Redesigning an antibody Fv against a Clostridium FeoA domain protein

The target is a FeoA domain protein from Clostridium, and the site on it is awkward. Greasy isoleucines and methionines form much of the surface, but arginines and a lysine sit among them. A binder has to cover the hydrophobic patches without burying polar groups unpaired, and to answer the positive charge without adding more. Everything below, structures and binding outcomes alike, is computed; none of these proteins has been made or tested.

Target sequence: MECRGFGRRKRGNRGNRFKGMPLNLATRGTRVRIECIMGNENIVIRLKEMGLINGKIISIAKNDVGSLILGLDDSRIILARGMASKILVSEI
Starting Fv, heavy chain then light chain: VH: EVQLVESGPALVKPTQTLTLTCSFSGFSLSTSGVGVSWIRQPPGKALEWLALIGYYDGKDYITYSSSLKTRLTISKDTSKSQVVLTMTNMDPVDTATYYCARVLEDEIIAYWRFDLWGRGTLVTVSS VL: QPVLTQPPSASGTPGQRVTISCSGSSSNIGINTFSWYQQVPGTAPKLLIYGNSRRPSGVPDRFSGSKSATSASLAISGLQSEDEADYYCAAIDVSESLTPVFGGGTKLTVL

Co-folded model of the target and the binder:
């Protein structure tokens, strides 16, 4: 239940309402924080093994067509667009 | 049965243009996340990636080795199940076994892998 | 200058565990993109590992892959004489475009 409370409140931000967007919609050249991962336990485990966990700050190196290229610390990760759509992020 | 077979000349003279054909069966280049790549191996030396043509979200993607990109052209004929590599201005250092291989992308975590290879074709560049 | 560096050779005796390293030279290696290929002399390469640690169908589980930072490792447990081959790592270089690159290869000898 990584995303149970995420985006489900209809009140203002101070009332625990969460603003975020799917990672596949993030703008090239920006930094985002991972807020939650929509998926079963296996998907979450696979993403965690790559270092993609809640609270992690990542950068968007490329997001055109096809796979996304993400900056993670001093490293690069390539992520399928369909998987990126299951990761909710907030811009920093 | 999924297969790839390389064909082309066994001997090429310096300065000539090499044309290699990869004939494949059992898969389609109209399938998203599927492609064909060319890799070469000089006798007794390491594998060297040359070029890739892939298909994703209705669009072809072509990439070339940066050191060889001015000499390489890759194209496909989906109706004939063929991929063609052209390499200009051949030199004796280009003597190698040339492989074509199927390239697959993982639908969940995007990475490319060469999961099936042709047997290769030796091209000797000599005067 | 090589993007992926492997030791030129490795050796072991039957039954041992052998590890082959693959060192990435820069942060422009997609760290989730490592793959490994076995090439028996005179034959085409065969995929052993992709996505750092995943085995395609038909590859024995005594072959395993792992990653640490920008480096990868292939481990072969229960070494057998038929494992004598050349082993290549590969990854995606993302510095300019998505470019597959191979390591220089490691010749594994089974003593």
């Amino acid at each position: 239940m990584e995303c149970r409370g995420f985006g489900r409140r209809k009140r203002g931000n101070r009332g625990n309402r969460f603003k975020g967007m799917p990672l596949n919609l993030a703008t090239r050249g920006t930094r985002v924080r991972i807020e939650c991962i929509m998926g079963n336990e296996n998907i979450v485990i696979r993403l965690k093994e790559m270092g993609l966990i809640n609270g992690k700050i990542i950068s968007i190196a490329k997001n055109d067509v096809g796979s996304l290229i993400l900056g993670l610390d001093d490293s690069r990760i390539i992520l399928a667009r369909g998987m990126a759509s299951k990761i909710l992020v907030s811009e920093i | 049965e999924v297969q790839l077979v390389e064909s082309g000349p066994a001997l090429v003279k310096p300065t000539q243009t090499l044309t290699l054909t990869c004939s494949f069966s059992g898969f389609s280049l109209s399938t998203s996340g599927v492609g064909v790549s060319w890799i070469r191996q000089p006798p007794g030396k390491a594998l060297e990636w040359l070029a890739l043509i892939g298909y994703y979200d209705g669009k072809d993607y072509i990439t070339y080795s940066s050191s060889l990109k001015t000499r390489l052209t890759i194209s496909k004929d989906t109706s004939k199940s063929q991929v063609v590599l052209t390499m200009t201005n051949m030199d004796p250092v280009d003597t190698a076994t040339y492989y074509c291989a199927r390239v697959l992308e993982d639908e969940i975590i995007a990475y490319w892998r060469f999961d099936l290879w042709g047997r290769g074709t030796l091209v000797t560049v000599s005067s | 200058q090589p993007v992926l560096t492997q030791p030129p050779s490795a050796s072991g005796t039957p039954g041992q565990r052998v590890t082959i390293s693959c060192s990435g030279s820069s942060s422009n290696i997609g760290i989730n993109t490592f793959s490994w290929y076995q090439q028996v002399p005179g034959t085409a390469p065969k995929l052993l590992i992709y996505g750092n640690s995943r085995r395609p169908s038909g590859v024995p589980d005594r072959f395993s892959g792992s990653k640490s930072a920008t480096s990868a490792s292939l481990a072969i447990s229960g070494l057998q004489s038929e494992d004598e081959a050349d082993y290549y790592c590969a990854a995606i270089d993302v510095s300019e475009s998505l470019t597959p690159v191979f390591g220089g290869g490691t010749k594994l000898t089974v003593l």

Residues are numbered sequentially along each chain. Binder residues carry the prefix H: or L:, and target residues have none. In the starting model, H:I108 and H:I109 in CDR-H3 cover R46, M50 and M83, while H:D106 forms a salt bridge with R46. On the light chain, L:I31, L:N32 and L:T33 in CDR-L1 and L:I92, L:V94 and L:L98 in CDR-L3 line the strand running from S75 to I78. L:R54 in CDR-L2 sits near R46, like charge facing like.

The binding outcome for H:D57Y/H:Y61A/L:I92N, with the starting design as the point of comparison, is predicted to be a large loss. The two CDR-H2 residues only graze V65 beforehand, whereas L:I92 packs against I78. The model settles on no reliable placement for the variant, so no new contacts can be read. A polar asparagine facing I78 is a plausible problem, but the three swaps are not separated.

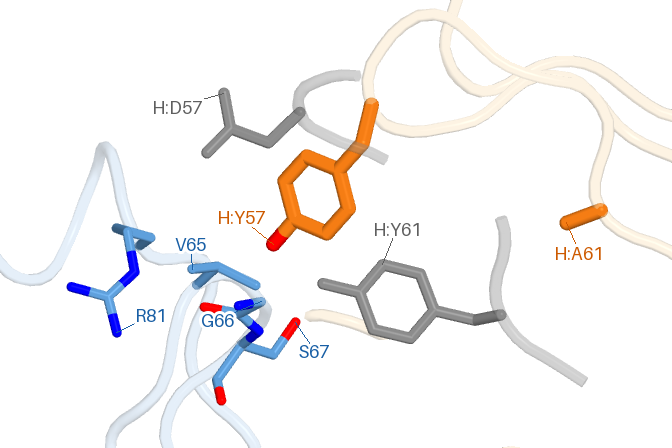
Close-up of H:D57Y and H:Y61A, old side chains gray and new ones orange, with the target's V65, G66, S67 and R81 in blue. Only one of the repeated predictions is pictured each time, with dashes for its possible hydrogen bonds; some don't hold up in repeat predictions, and the text doesn't count them.

For L:I31V, the predicted binding call is weakened relative to the running best, and by a wide margin. L:I31 sits in CDR-L1, packing on S75 and I77 while its backbone pairs with that of R76. Valine is just as greasy but smaller, so it probably fills the spot less well. The model gives no dependable pose, and the contacts alone don't show why so small a trim costs so much.

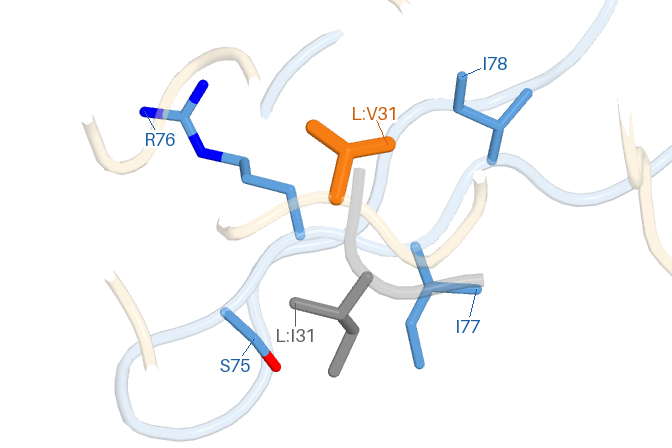
Close-up of L:I31V with the target's S75, R76, I77 and I78.

Against the target, L:I31S/L:N32W/L:R54D makes for a much worse binder, by prediction. The starting L:N32 packs on M50 and I77, and its side chain hydrogen-bonds to the backbone of I78. Serine gives up grease at 31, and tryptophan gives up the amide at 32, which likely hurts. Aspartate at 54 should suit R46 on charge, yet the variant as a whole finds no stable placement, and the swaps can't be judged singly.

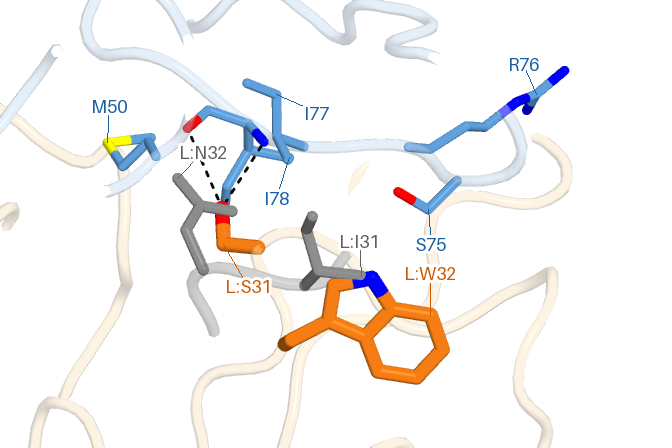
Close-up of L:I31S and L:N32W with the target's M50, S75, R76, I77 and I78.

The binding outcome for L:I29L, with the running best as the point of comparison, is predicted to be a loss, though not a drastic one. Position 29 in CDR-L1 lies at the rim, just brushing R76, and leucine does the same. The one recorded change is remote: H:Y56 no longer packs on G66. That offers little explanation for a swap between two greasy side chains of equal size.

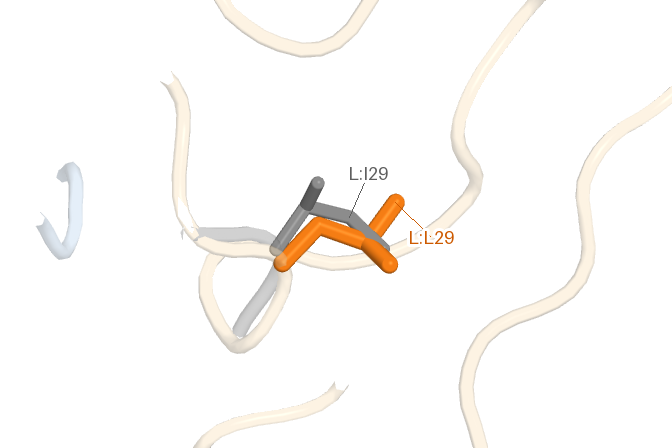
Close-up of L:I29L, where no target residue is close enough to be drawn.

For H:I108F/L:R54W/L:L98I, the predicted binding call is essentially unchanged relative to the running best, so the swaps are not adopted. H:F108 trades R46 for I43 and keeps M83. L:W54 replaces a like-charged neighbor of R46 with an aromatic ring that packs on it. L:I98 keeps I78 but drops I69, and the salt bridge from H:D106 to R46 disappears. Relief of charge repulsion may offset that lost bridge, though the combination can't prove it.

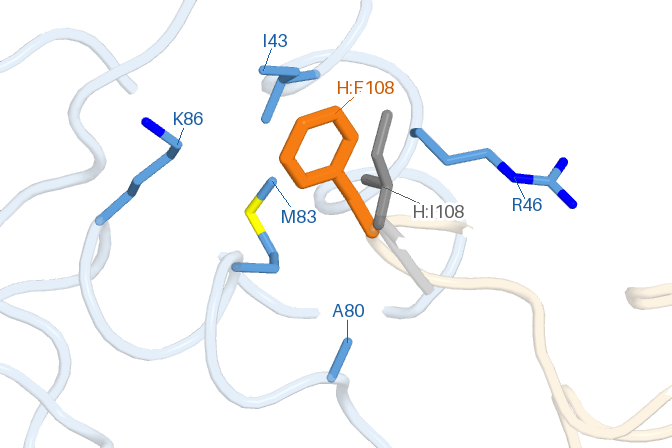
Close-up of H:I108F with the target's I43, R46, A80, M83 and K86.

Against the target, L:I29F makes for a worse binder, by prediction. The phenylalanine loses even the slight touch on R76. Nearby, L:N32 gives up its packing on M50 and I77 and its hydrogen bond to the backbone of I78. New backbone hydrogen bonds from L:V94 and L:S95 to R76, and packing of L:L98 on S67, don't make up the difference. The larger ring probably disturbs the loop that holds L:N32.

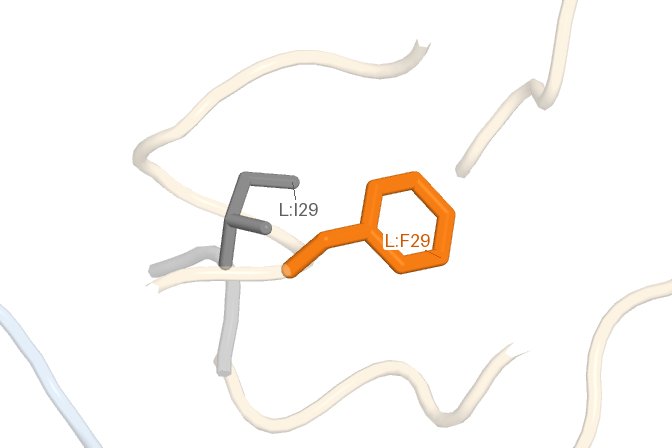
Close-up of L:I29F, where no target residue is close enough to be drawn.

The binding outcome for H:D57Y/H:D106Y/L:I31V, with the running best as the point of comparison, is predicted to be a large loss. H:D106Y removes the acid that pairs with R46, and no trustworthy pose emerges. L:I31V already does comparable damage alone, so it could account for this result by itself. What the two tyrosines contribute stays unknown.

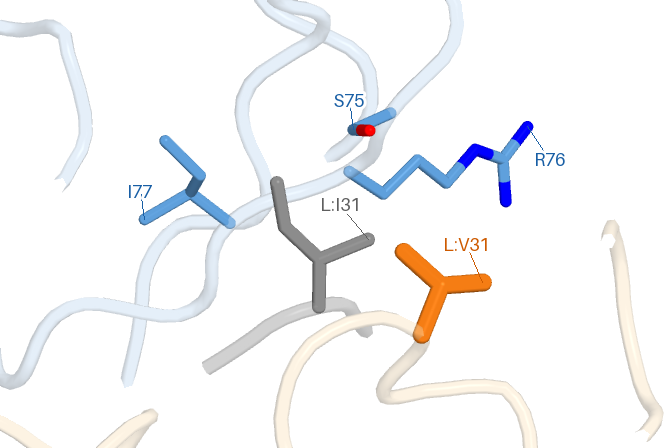
Close-up of L:I31V with the target's S75, R76 and I77.

For L:V94T, the predicted binding call is improved relative to the running best, and the swap is carried forward. L:V94 in CDR-L3 packs on I69, R76 and I78. L:T94 keeps the two isoleucines and adds hydrogen bonds to R76, one of them from its backbone. Threonine is close to valine in size but carries a hydroxyl, which likely suits a spot where grease and an arginine meet.

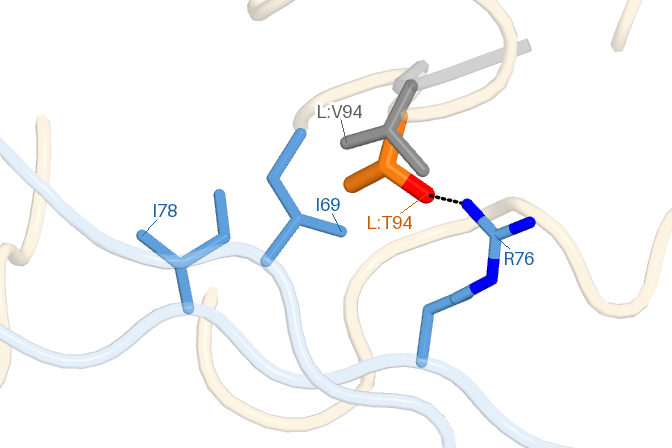
Close-up of L:V94T with the target's I69, R76 and I78.

Against the target, H:A110P/L:S27G/L:P100Q makes for a better binder, by prediction, and all three swaps join L:V94T in the running best. H:A110, in CDR-H3, packs on I78, L79 and A80; H:P110 keeps I78 and A80 and exchanges L79 for S67. L:G27 still only skims D74, S75 and R76, and L:Q100 touches nothing steadily, like the proline before it. Elsewhere, L:N28 gains a hydrogen bond to R76 and the backbone of L:T94 gains one to K62. Proline's larger greasy surface may help, but the gain belongs to the set.

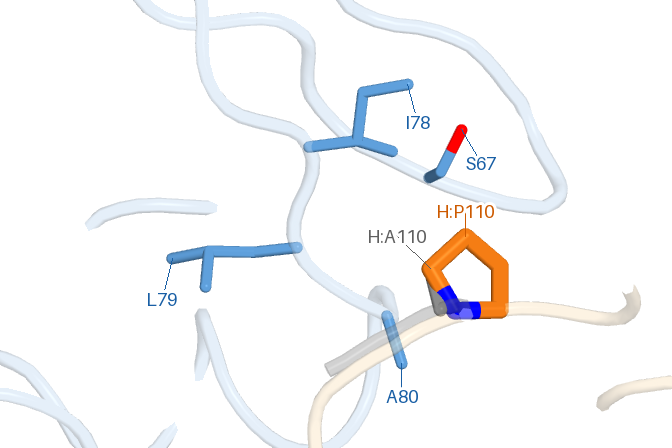
Close-up of H:A110P with the target's S67, I78, L79 and A80.

The binding outcome for L:E96Y, with the running best as the point of comparison, is predicted to be a loss. The backbone hydrogen bond from position 96 to K62 survives, but those from L:N28 to R76 and from the backbone of L:T94 to K62 both go. Tyrosine also removes a negative charge close to a lysine, a likely part of the cost.

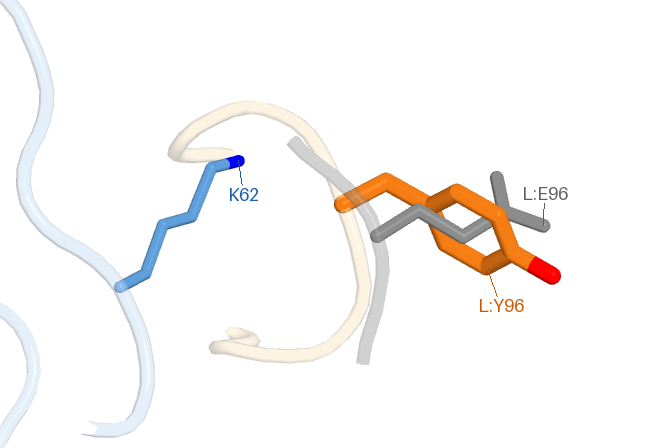
Close-up of L:E96Y with the target's K62.

For L:G27S, the predicted binding call is weakened relative to the running best. This restores the starting residue at the edge of CDR-L1, and serine brushes D74, S75 and R76 just as glycine does. The contacts therefore explain nothing here. The result does suggest that glycine at 27 contributes to the running best, perhaps simply by being small.

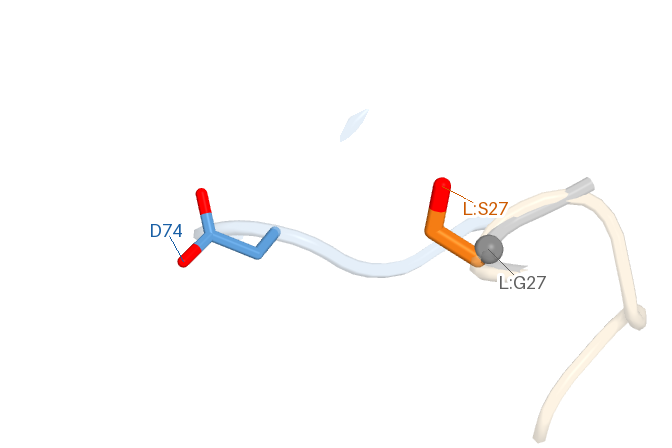
Close-up of L:G27S with the target's D74.

Against the target, H:Y56N/H:D106W/H:P110H makes for a much worse binder, by prediction. The old residues pack on G66, bridge to R46, and cover S67, I78 and A80, respectively. The model can't place the variant reliably. Losing the acid opposite R46 is a reasonable suspect, but three contacting positions change together.

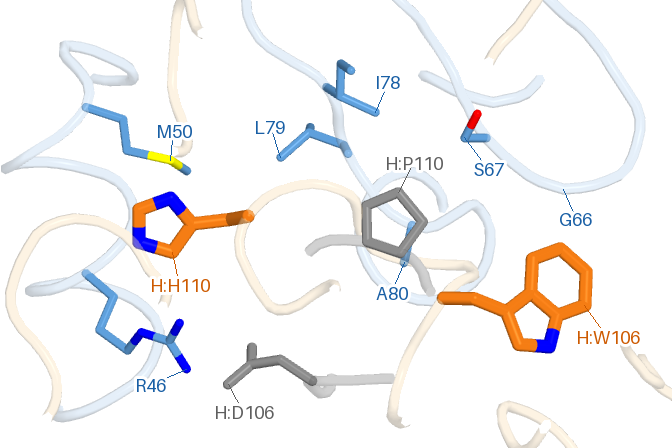
H:P110H and H:D106W, the variant laid onto the earlier design's pose, with the target's R46, M50, G66, S67, I78, L79 and A80.

The binding outcome for L:L98F, with the running best as the point of comparison, is predicted to be a large loss. On paper the phenylalanine does well: it keeps I69 and I78 and adds S67. The only recorded cost is the backbone hydrogen bond from L:T94 to K62, which seems too little to explain the drop. The bulkier ring may crowd its surroundings.

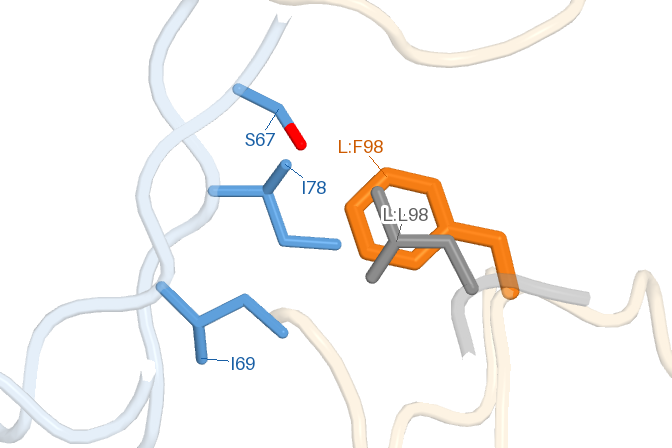
Close-up of L:L98F with the target's S67, I69 and I78.

For H:E107D/L:I29T/L:T94D, the predicted binding call is strongly weakened relative to the running best. H:E107 packs on I43 and M83, and L:T94 combines packing on I69 and I78 with hydrogen bonds to R76 and K62. The variant has no readable pose. Aspartate at 94 would set a charge against two isoleucines, a likely penalty even with basic residues nearby, but the swaps are not isolated.

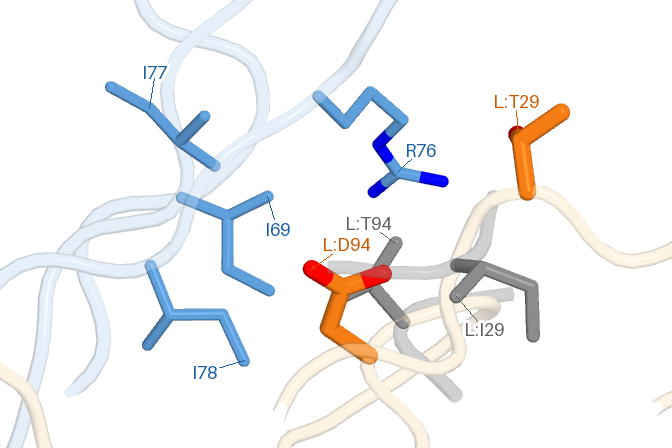
Close-up of L:T94D and L:I29T with the target's I69, R76, I77 and I78.

Against the target, L:G30N/L:N32Q/L:R54K makes for a much worse binder, by prediction. L:N30 gains packing on I78, but L:Q32 merely grazes M50, losing I77 and the hydrogen bond to the backbone of I78. L:K54 keeps the like charge near R46 without the packing that arginine has there. L:I31 also loses I77, and L:T33 loses I78. Glutamine is longer than asparagine, so its amide probably no longer fits, though the other swaps may share the blame.

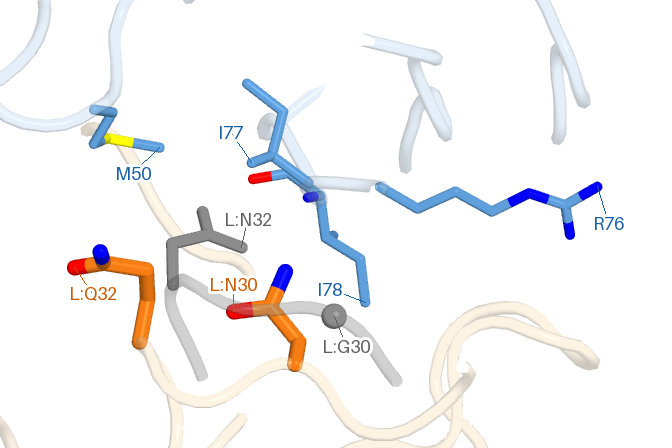
Close-up of L:N32Q and L:G30N with the target's M50, R76, I77 and I78.

The binding outcome for H:Y56W/H:D57S/L:G27H, with the running best as the point of comparison, is predicted to be a large loss. H:W56 leaves G66 for R81 and G82, H:S57 just touches G82, and L:H27 holds no steady contact. The whole pose shifts. H:P110 picks up L79 and L:I31 picks up R76 and I78, but L:I31 loses S75 and its backbone pairing with R76, and L:N28 loses its hydrogen bond to R76. The larger side chains at H:56 and L:27 may force the move.

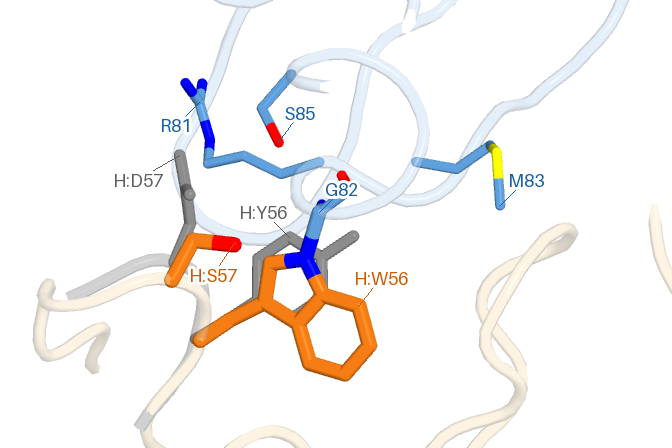
Close-up of H:Y56W and H:D57S, the old binder laid onto the new pose, with the target's R81, G82, M83 and S85.

The overall best is therefore the starting Fv plus L:V94T, H:A110P, L:S27G and L:P100Q. It is predicted to bind far better than the start, with moderate confidence in its modelled interface.

Final Fv, heavy chain then light chain: VH: EVQLVESGPALVKPTQTLTLTCSFSGFSLSTSGVGVSWIRQPPGKALEWLALIGYYDGKDYITYSSSLKTRLTISKDTSKSQVVLTMTNMDPVDTATYYCARVLEDEIIPYWRFDLWGRGTLVTVSS VL: QPVLTQPPSASGTPGQRVTISCSGSSGNIGINTFSWYQQVPGTAPKLLIYGNSRRPSGVPDRFSGSKSATSASLAISGLQSEDEADYYCAAIDTSESLTQVFGGGTKLTVL

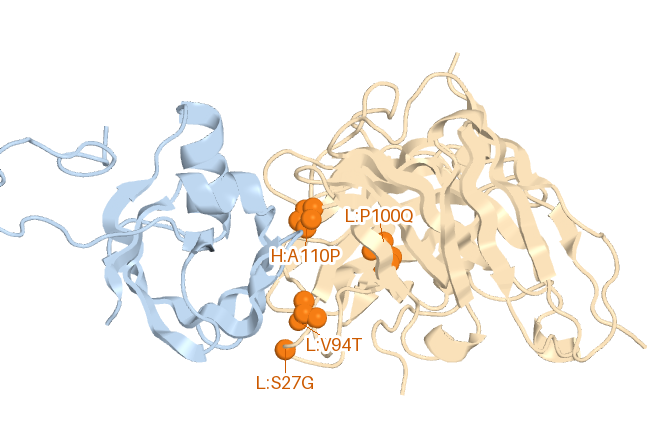
The whole final complex, target pale blue and binder pale orange, with the side chains that differ from the start as orange spheres.

What the predictions favor is a light chain fitted closely to the strand from S75 to I78. L:31 wants isoleucine: valine alone fails badly, and serine fails in company. L:32 seems to want asparagine's short amide, since tryptophan and glutamine both appear in failed combinations. L:94 favors threonine, small and partly greasy with a hydroxyl, over valine. L:98 favors leucine; phenylalanine is costly, while isoleucine appears only in a combination that comes out even. At the rim, L:29 favors isoleucine over leucine or phenylalanine, L:27 favors glycine over serine, and L:96 favors glutamate near K62 over tyrosine.

On the heavy chain the evidence is softer. An acid at H:106 makes sense opposite R46, and both variants that replace it fail, though always alongside other swaps. H:108 needs a greasy side chain to cover the methionines, and phenylalanine may serve as well as isoleucine. H:110 appears to suit proline, while histidine there is untested on its own. L:54 remains open: arginine is kept despite its like charge, and tryptophan is worth testing alone. The things to avoid are extra bulk in the tightly packed light-chain loops, polar or charged groups set against the isoleucines, and the assumption that more contacts mean better predicted binding.